Biochemist: What is the target, and where does the binder sit?

Structural biologist: It is a MIP18 family-like domain-containing protein from Solitalea, possibly a single domain of it. Our 74-residue minibinder is modelled against a largely helical surface with aromatic and acidic side chains. Every structure and outcome here is a computed prediction, not a laboratory measurement.

Biochemist: The target sequence is: MKIDLLNEKPFFIAELYEVLRDVIDPELGINVVDLGLIYNIEAGEDSKEINVTMTLSTPGCPMGQFITNSIWEKIKSIHADWQVDVNVVWEPEWSVDKISEHGRHQLGLE

The starting binder, our first baseline, is: QLYRSSRYIRRALVELEEALVELEEAGLLGRLSDRQVAIAERMYEGMSREDRREYGREMRRILRKIRRERARRQ

A model of the two together, with the target as the first chain:
């Protein structure tokens, strides 16, 4: 059937971005997606692996492990049988210009 | 001036829009689950006004079409 070829991965990835809007950076009070911390999400459907590539606002941030664990737990809550890796990278470096329009409105920066 | 942070989500949005267009061309929009439709709607609602204007027109049109088709089935 053609339906299996056309549609699942983009909806699967979109769902992951949507649920990660529930993960809040405790220092800024804004979700990690609107902060621009999530650089990429990839999924291997045959291997049942999800790889999140993200950054943090500062290297060595003590909240970094809390944030990465919260992301891992949130994804596991909807895909318990998938392997989930959350990878922190430092390139490209995060800056306040990565905050989304919604995030800036929440912060009152506009 | 475009915000650089939306670039990372834009790839996911572009792929989602392309999937919706392909499903529409195949006549398969009715096969989307309520959850898939809700996810697409929430991704669209999360777009900035500029992003919606630039590449959100097909997604907006298709989401409206889905709503009309589901309303007829009530």
């Amino acid at each position: 059937m053609k339906i299996d070829l056309l549609n699942e991965k983009p909806f699967f990835i979109a769902e992951l971005y949507e649920v990660l809007r529930d993960v809040i950076d405790p220092e800024l009070g804004i979700n990690v997606v609107d902060l621009g911390l999530i650089y990429n999400i990839e999924a291997g459907e045959d291997s049942k692996e999800i790889n999140v590539t993200m950054t943090l606002s500062t290297p060595g941030c003590p909240m970094g492990q809390f944030i990465t664990n919260s992301i891992w737990e949130k994804i596991k809550s909807i895909h318990a049988d998938w392997q989930v890796d959350v990878n922190v990278v430092w390139e490209p470096e995060w800056s306040v210009d990565k905050i989304s329009e919604h995030g800036r409105h929440q912060l009152g920066l506009e | 001036q475009l915000y650089r942070s939306s670039r990372y989500i834009r790839r996911a949005l572009v792929e989602l829009e392309e999937a919706l267009v392909e499903l529409e061309e195949a006549g398969l929009l009715g096969r989307l689950s309520d959850r898939q439709v809700a996810i697409a709607e929430r991704m669209y609602e999360g777009m900035s006004r500029e992003d919606r204007r630039e590449y959100g027109r097909e997604m907006r049109r298709i989401l409206r079409k889905i709503r009309r088709e589901r309303a007829r089935r009530q």

Residues are the binder's unless we call them the target's. Following Leu16Trp and Gly46Thr, how does binding compare?

Structural biologist: It is predicted to be far worse. Leu16 rests on target Pro10 and Phe11, while Gly46 grazes target Arg21 and His102. The candidate cannot be placed reliably, perhaps because one or both larger side chains crowd the interface.

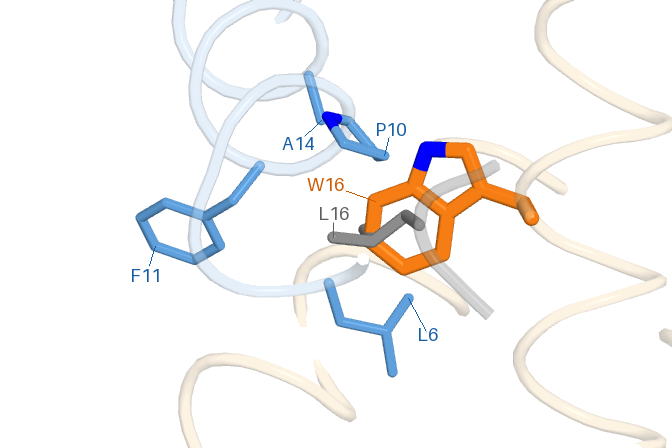
Leu16Trp near target Pro10, Phe11 and Ala14, with the old side chain gray, the new one orange and target residues blue. These views use one predicted model apiece and draw its polar contacts as dashes; some don't hold up in repeat predictions, and the text doesn't count them.

Biochemist: With Tyr3Phe and Leu32Lys, stronger or weaker?

Structural biologist: Much weaker in the prediction, with no dependable pose. In the baseline, Tyr3 meets target Arg104 and Leu32 meets target Phe11. Replacing that hydrophobic leucine with a charge seems the likelier cause.

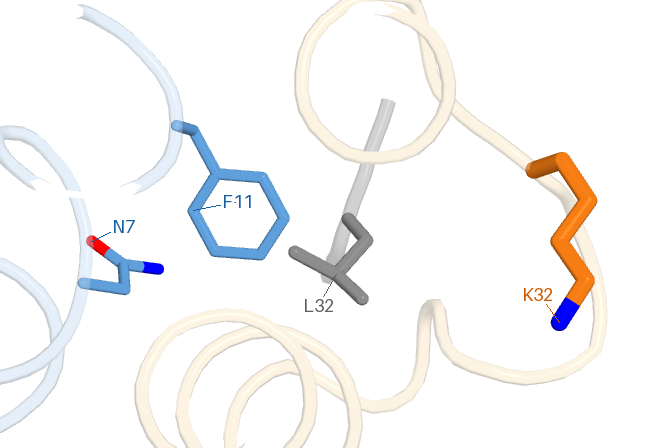
Leu32Lys overlaid on the earlier pose, near target Asn7 and Phe11.

Biochemist: How would you characterise Arg4Asn?

Structural biologist: Neutral: predicted binding is about the same. Arg4 only brushes target Asp97, and asparagine finds no lasting partner. Contacts come and go elsewhere, and the baseline stays.

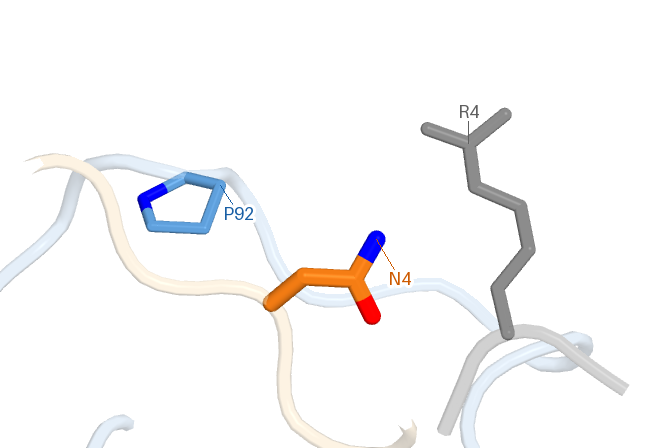
Arg4Asn near target Pro92, with the old binder overlaid on the new pose.

Biochemist: Does Leu16Asp with Arg42Leu retain, exceed or fall short of baseline binding?

Structural biologist: It is predicted to fall far short, and no reliable pose emerges. Aspartate would bring charge against target Pro10 and Phe11, while Leu42 removes a positive charge beside target Glu18. Either could hurt.

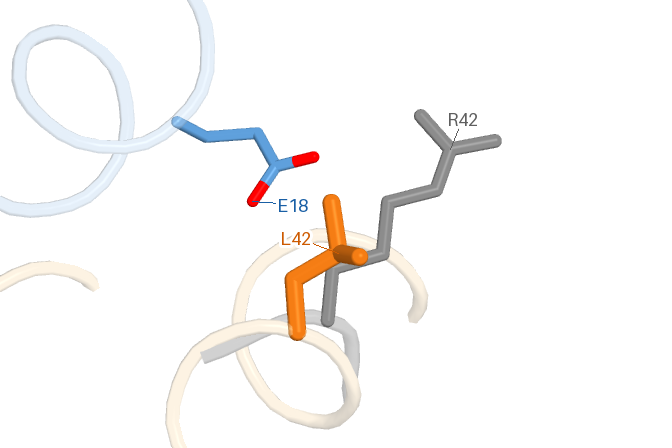
Arg42Leu overlaid on the earlier pose, near target Glu18.

Biochemist: What consequence does Leu16Gly have?

Structural biologist: Modelled binding becomes far weaker, and the placement is uncertain. This isolates Leu16. Glycine has no side chain to cover target Pro10 and Phe11, and may also loosen the first helix.

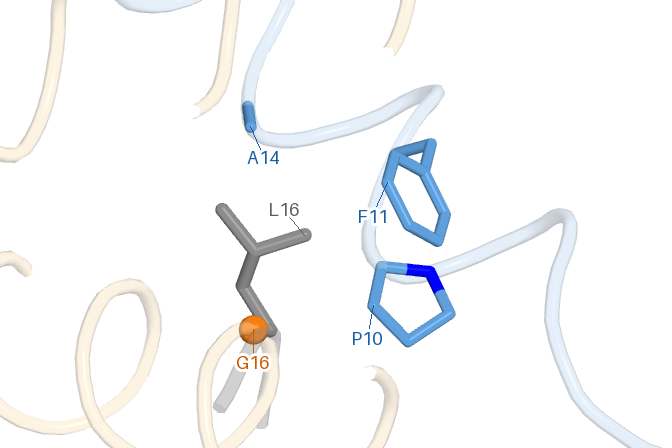
Leu16Gly overlaid on the earlier pose, near target Pro10, Phe11 and Ala14.

Biochemist: How does the candidate with Ile9Arg and Ala12Leu compare?

Structural biologist: It is expected to bind worse. Both original residues lie against target Tyr17. Arg9 instead hydrogen-bonds to the backbone of target Ile38, while Leu12 spans target Pro10, Ile13 and Tyr17. The binder shifts, and Ala19 leaves target Pro10, so the new contacts may come at the expense of the old fit.

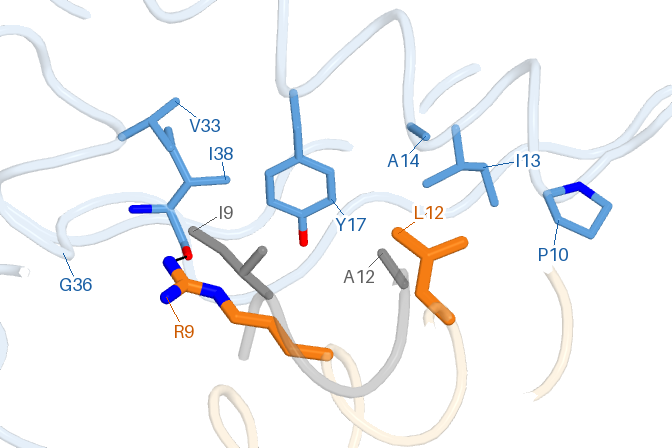
Ala12Leu and Ile9Arg near target Pro10, Ile13, Tyr17 and Ile38.

Biochemist: Leu2Pro with Gly46Asn: stronger or weaker?

Structural biologist: Stronger by prediction, so this becomes the baseline. Leu2 has no regular partner, and Pro2 merely skims target Arg104. Asn46 goes beyond glycine's glancing contacts, hydrogen-bonding to target Glu18 and resting on target Arg21, while Met43 also reaches that glutamate. An amide plausibly suits this charged patch, though the proline may contribute.

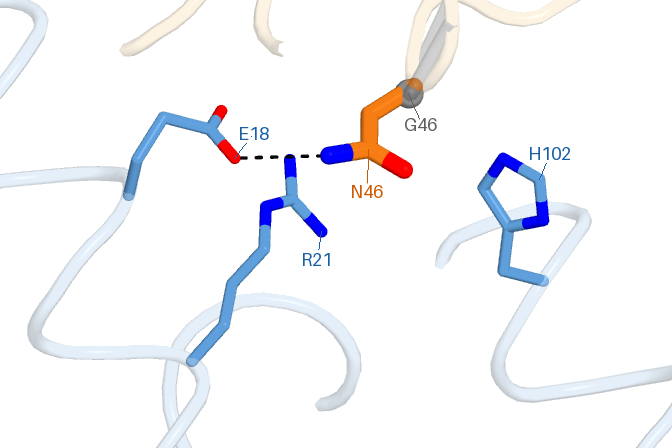
Gly46Asn near target Glu18, Arg21 and His102.

Biochemist: What is the effect of Tyr3Asp with Asn46Tyr?

Structural biologist: Very unfavourable for computed binding. Asp3 loses tyrosine's contacts with target Ser100 and Arg104. Tyr46 hydrogen-bonds to target Glu18 and Arg21 and reaches target Tyr17 and Val33, but the binder moves and Met43 leaves target Glu18. Richer contacts at one position need not improve the whole.

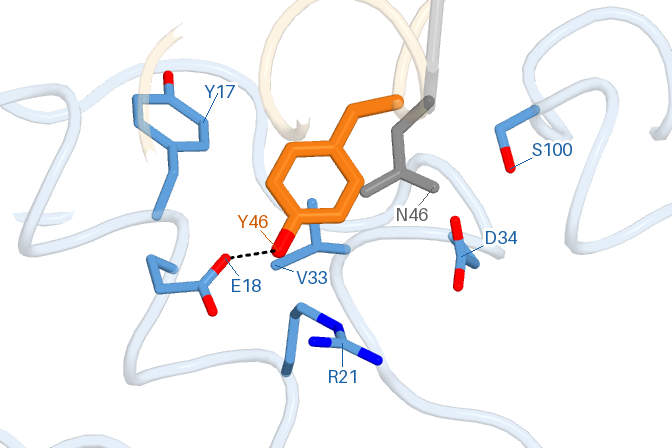
Asn46Tyr near target Tyr17, Glu18, Arg21 and Val33, with the old binder overlaid on the new pose.

Biochemist: Does Gln36Ile with Ile39Trp match, exceed or fall short of the baseline?

Structural biologist: Predicted binding falls far short, with no trustworthy pose. Gln36 lies on target Phe11, and Ile39 on target Ala14 and Glu15. Tryptophan may be too large there, although its effect is not isolated.

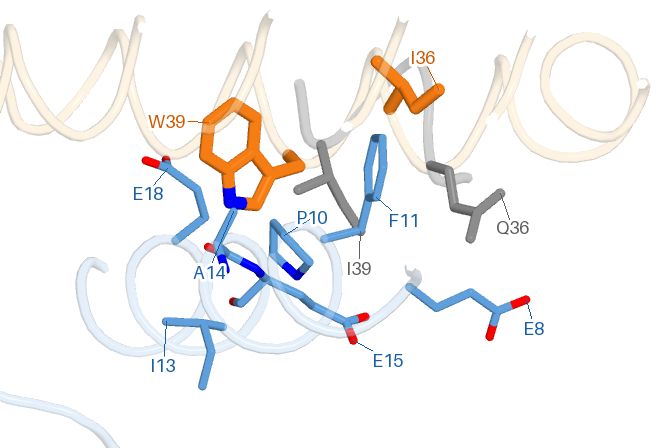
Ile39Trp and Gln36Ile overlaid on the earlier pose, near target Phe11, Ala14 and Glu15.

Biochemist: What follows from Tyr8Lys and Ile39Thr?

Structural biologist: Modelled binding strengthens, and both are carried forward. As the binder shifts, position 8 moves from target Tyr39 to target Asn40, and Ser5 settles on that tyrosine. Thr39 keeps isoleucine's contacts with target Ala14 and Glu15. More polar side chains may suit these spots, but neither change earns sole credit.

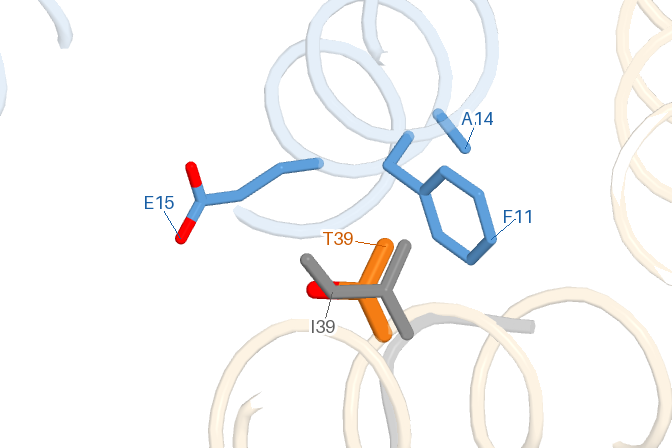
Ile39Thr near target Phe11, Ala14 and Glu15.

Biochemist: After Ser5Arg and Gln36Lys, how does binding compare?

Structural biologist: It is computed to be far worse, and the candidate has no convincing placement. Arginine may not fit where Ser5 meets target Tyr39, and lysine would put charge where Gln36 meets target Phe11.

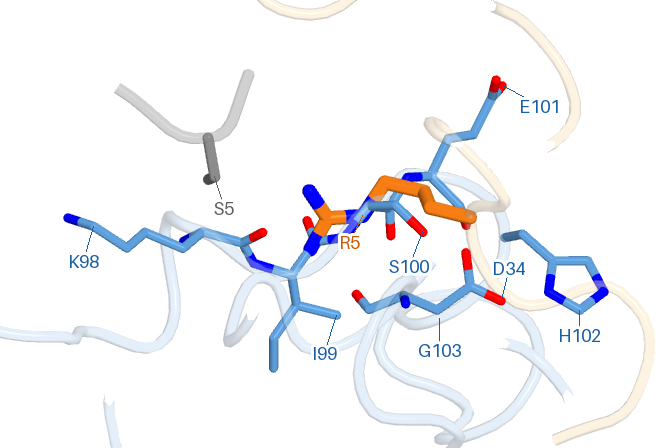
Ser5Arg overlaid on the earlier pose, near target Asp34, Ile99, Ser100 and Glu101.

Biochemist: Ala12Phe, Ala19Gly and Thr39Asp together: stronger or weaker?

Structural biologist: Far weaker, the prediction says, leaving the pose unresolved. Phenylalanine could crowd target Tyr17, glycine removes the methyl against target Pro10, and aspartate could repel target Glu15. Their shares cannot be separated.

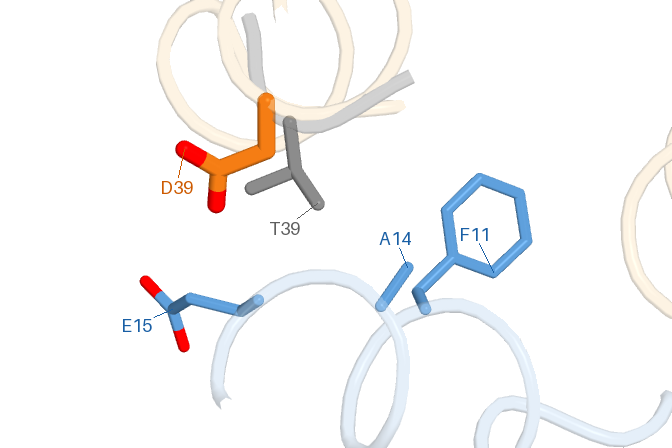
Thr39Asp overlaid on the earlier pose, near target Phe11, Ala14 and Glu15.

Biochemist: How would you characterise Tyr3Ile with Arg35Lys?

Structural biologist: Unfavourable: predicted binding suffers greatly. Neither residue at position 3 holds a steady contact here. Lys35 keeps the salt bridge to target Glu15 but loses arginine's packing against it, and the binder moves. Arginine's broad, flat head may matter, but the contacts hardly explain so large a loss.

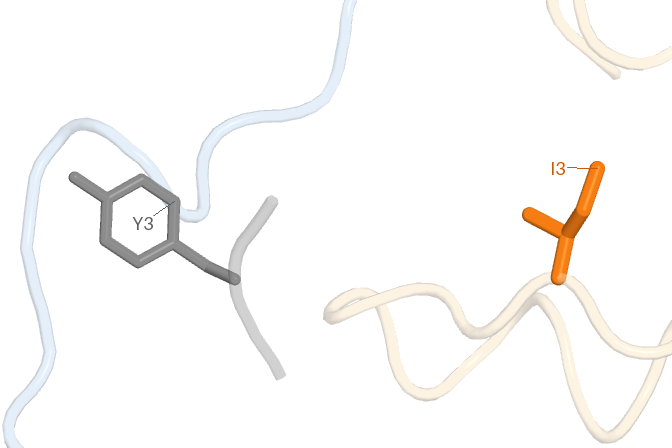
Tyr3Ile, with the old binder overlaid on the new pose and no target residue close enough to draw.

Biochemist: Does Gln1Asn retain, exceed or fall short of baseline binding?

Structural biologist: It is predicted to retain it. Neither amide engages the target steadily, and although Ser5 loses target Tyr39, little seems to follow. The baseline stays.

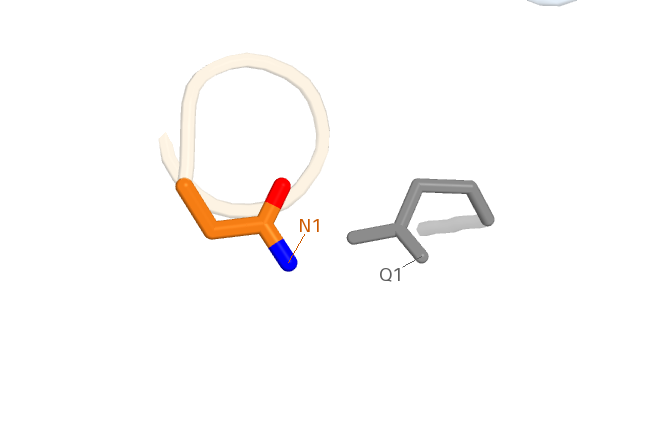
Gln1Asn, with the old binder overlaid on the new pose and no target residue within drawing range.

Biochemist: What consequence does Ile9Leu have?

Structural biologist: Expected binding becomes stronger, giving a new baseline. Both isomers lie against target Tyr17, so the contacts do not explain the gain. Leucine may fit the ring better or favour the helix more.

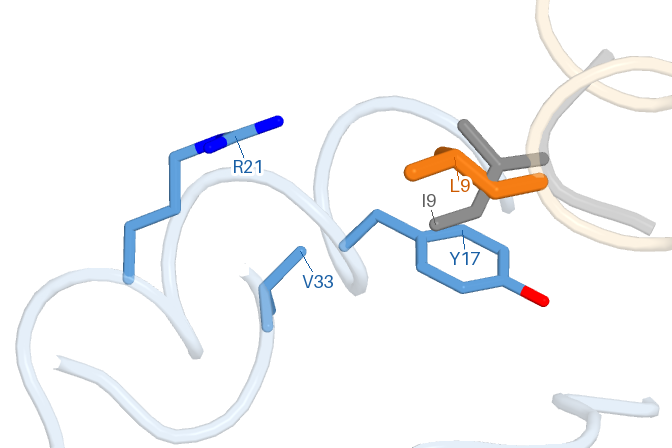
Ile9Leu near target Tyr17, Arg21 and Val33.

Biochemist: How does the candidate with Lys8His, Ala19Glu and Thr39Val compare?

Structural biologist: It is predicted to bind comparably and is not kept. His8 retains target Tyr39 and Asn40, adding a hydrogen bond to the latter. Glu19 extends from target Pro10 to target Phe11 and Asn7, hydrogen-bonding to the asparagine's backbone. Val39 keeps threonine's partners. The extra bonds bring no evident net gain.

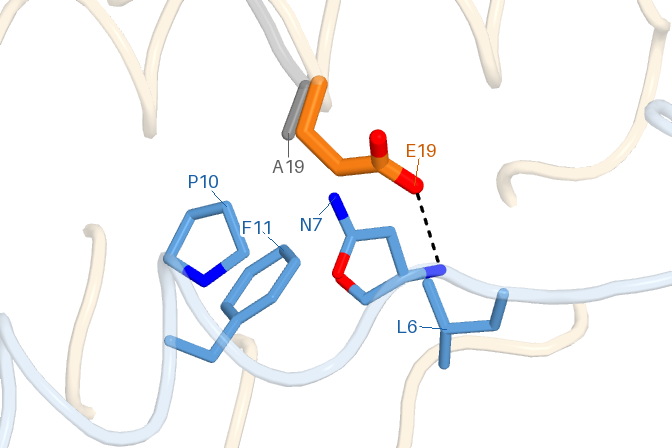
Ala19Glu near target Asn7, Pro10 and Phe11.

Biochemist: Tyr3Gly: stronger or weaker?

Structural biologist: Neither; modelled binding is about equal, so tyrosine stays. In this baseline it touches target Tyr39 and Thr53, whereas glycine makes a backbone-to-backbone hydrogen bond with target Ile99. Such changeable partners suggest a loosely held loop.

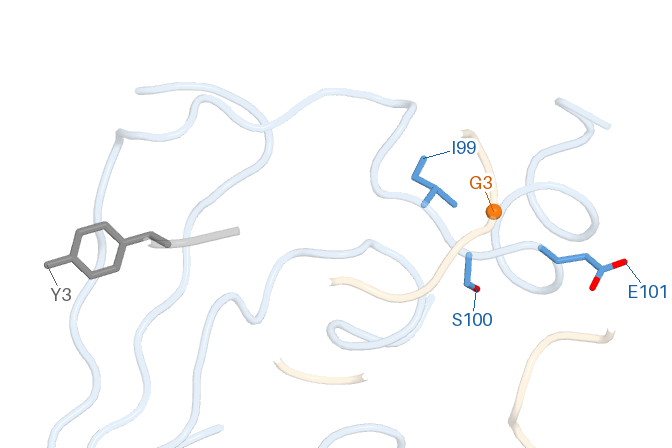
Tyr3Gly near target Ile99, Ser100 and Glu101, with the old binder overlaid on the new pose.

Biochemist: What is the effect of Leu9Ile with Leu16Phe?

Structural biologist: Strongly unfavourable for predicted binding. Ile9 still meets target Tyr17 but undoes an earlier gain. Phe16 keeps target Phe11 while trading target Pro10 for target Ala14, so the ring may fit less well than leucine.

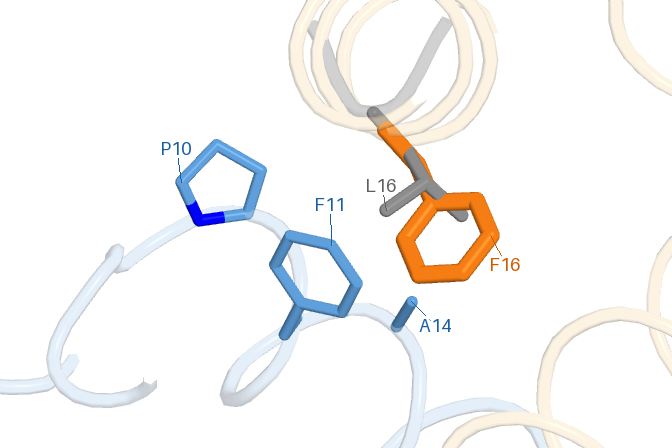
Leu16Phe near target Pro10, Phe11 and Ala14.

Biochemist: Do Gln1Asn, Arg4Gly and Glu17Phe together match, exceed or fall short of the baseline?

Structural biologist: They exceed it in predicted binding and are kept. Asn1 now grazes target Asp97 and Lys98, Gly4 drops arginine's faint touch on target Tyr39, and position 17 has no steady contact either way. The benefit may be indirect: Ala19 gains target Phe11, while Arg35 lies against target Glu15 and hydrogen-bonds to the backbone of target Ile78.

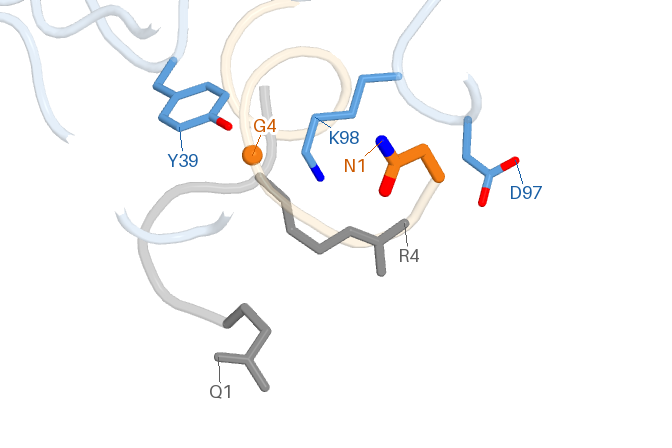
Gln1Asn and Arg4Gly near target Tyr39, Asp97 and Lys98, with the old binder overlaid on the new pose.

Biochemist: Which design is best overall?

Structural biologist: That one, with a confidently modelled interface and far better predicted binding than the start. It carries Gln1Asn, Leu2Pro, Arg4Gly, Tyr8Lys, Ile9Leu, Glu17Phe, Ile39Thr and Gly46Asn.

Its sequence is: NPYGSSRKLRRALVELFEALVELEEAGLLGRLSDRQVATAERMYENMSREDRREYGREMRRILRKIRRERARRQ

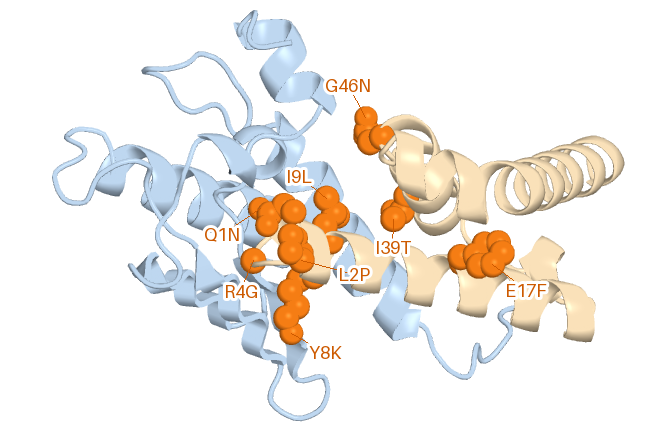
The final complex, with the target pale blue, the binder pale orange and side chains that differ from the start as orange spheres.

Biochemist: What does this target want from a binder?

Structural biologist: The predictions favour close hydrophobic cover of target Phe11 by Leu16, Ala19, Leu20, Leu23 and Leu32, with Gln36 alongside, and of target Tyr17 by Leu9 and a small Ala12. Single changes support the leucines at 9 and 16 most directly.

Around that core they favour polar partners: Ser5 and Lys8 by target Tyr39 and Asn40, Arg35 pairing with target Glu15, Arg42 with target Glu18 and Asp22, and Asn46 at target Glu18 and Arg21. Position 39 appears to suit a compact, uncharged side chain.

They disfavour stripping away Leu16's side chain. Less certainly, since these changes come in combinations, they argue against charge at 16, 32 or 36, bulk at 5, 12, 16, 39 or 46, and an acid facing target Glu15.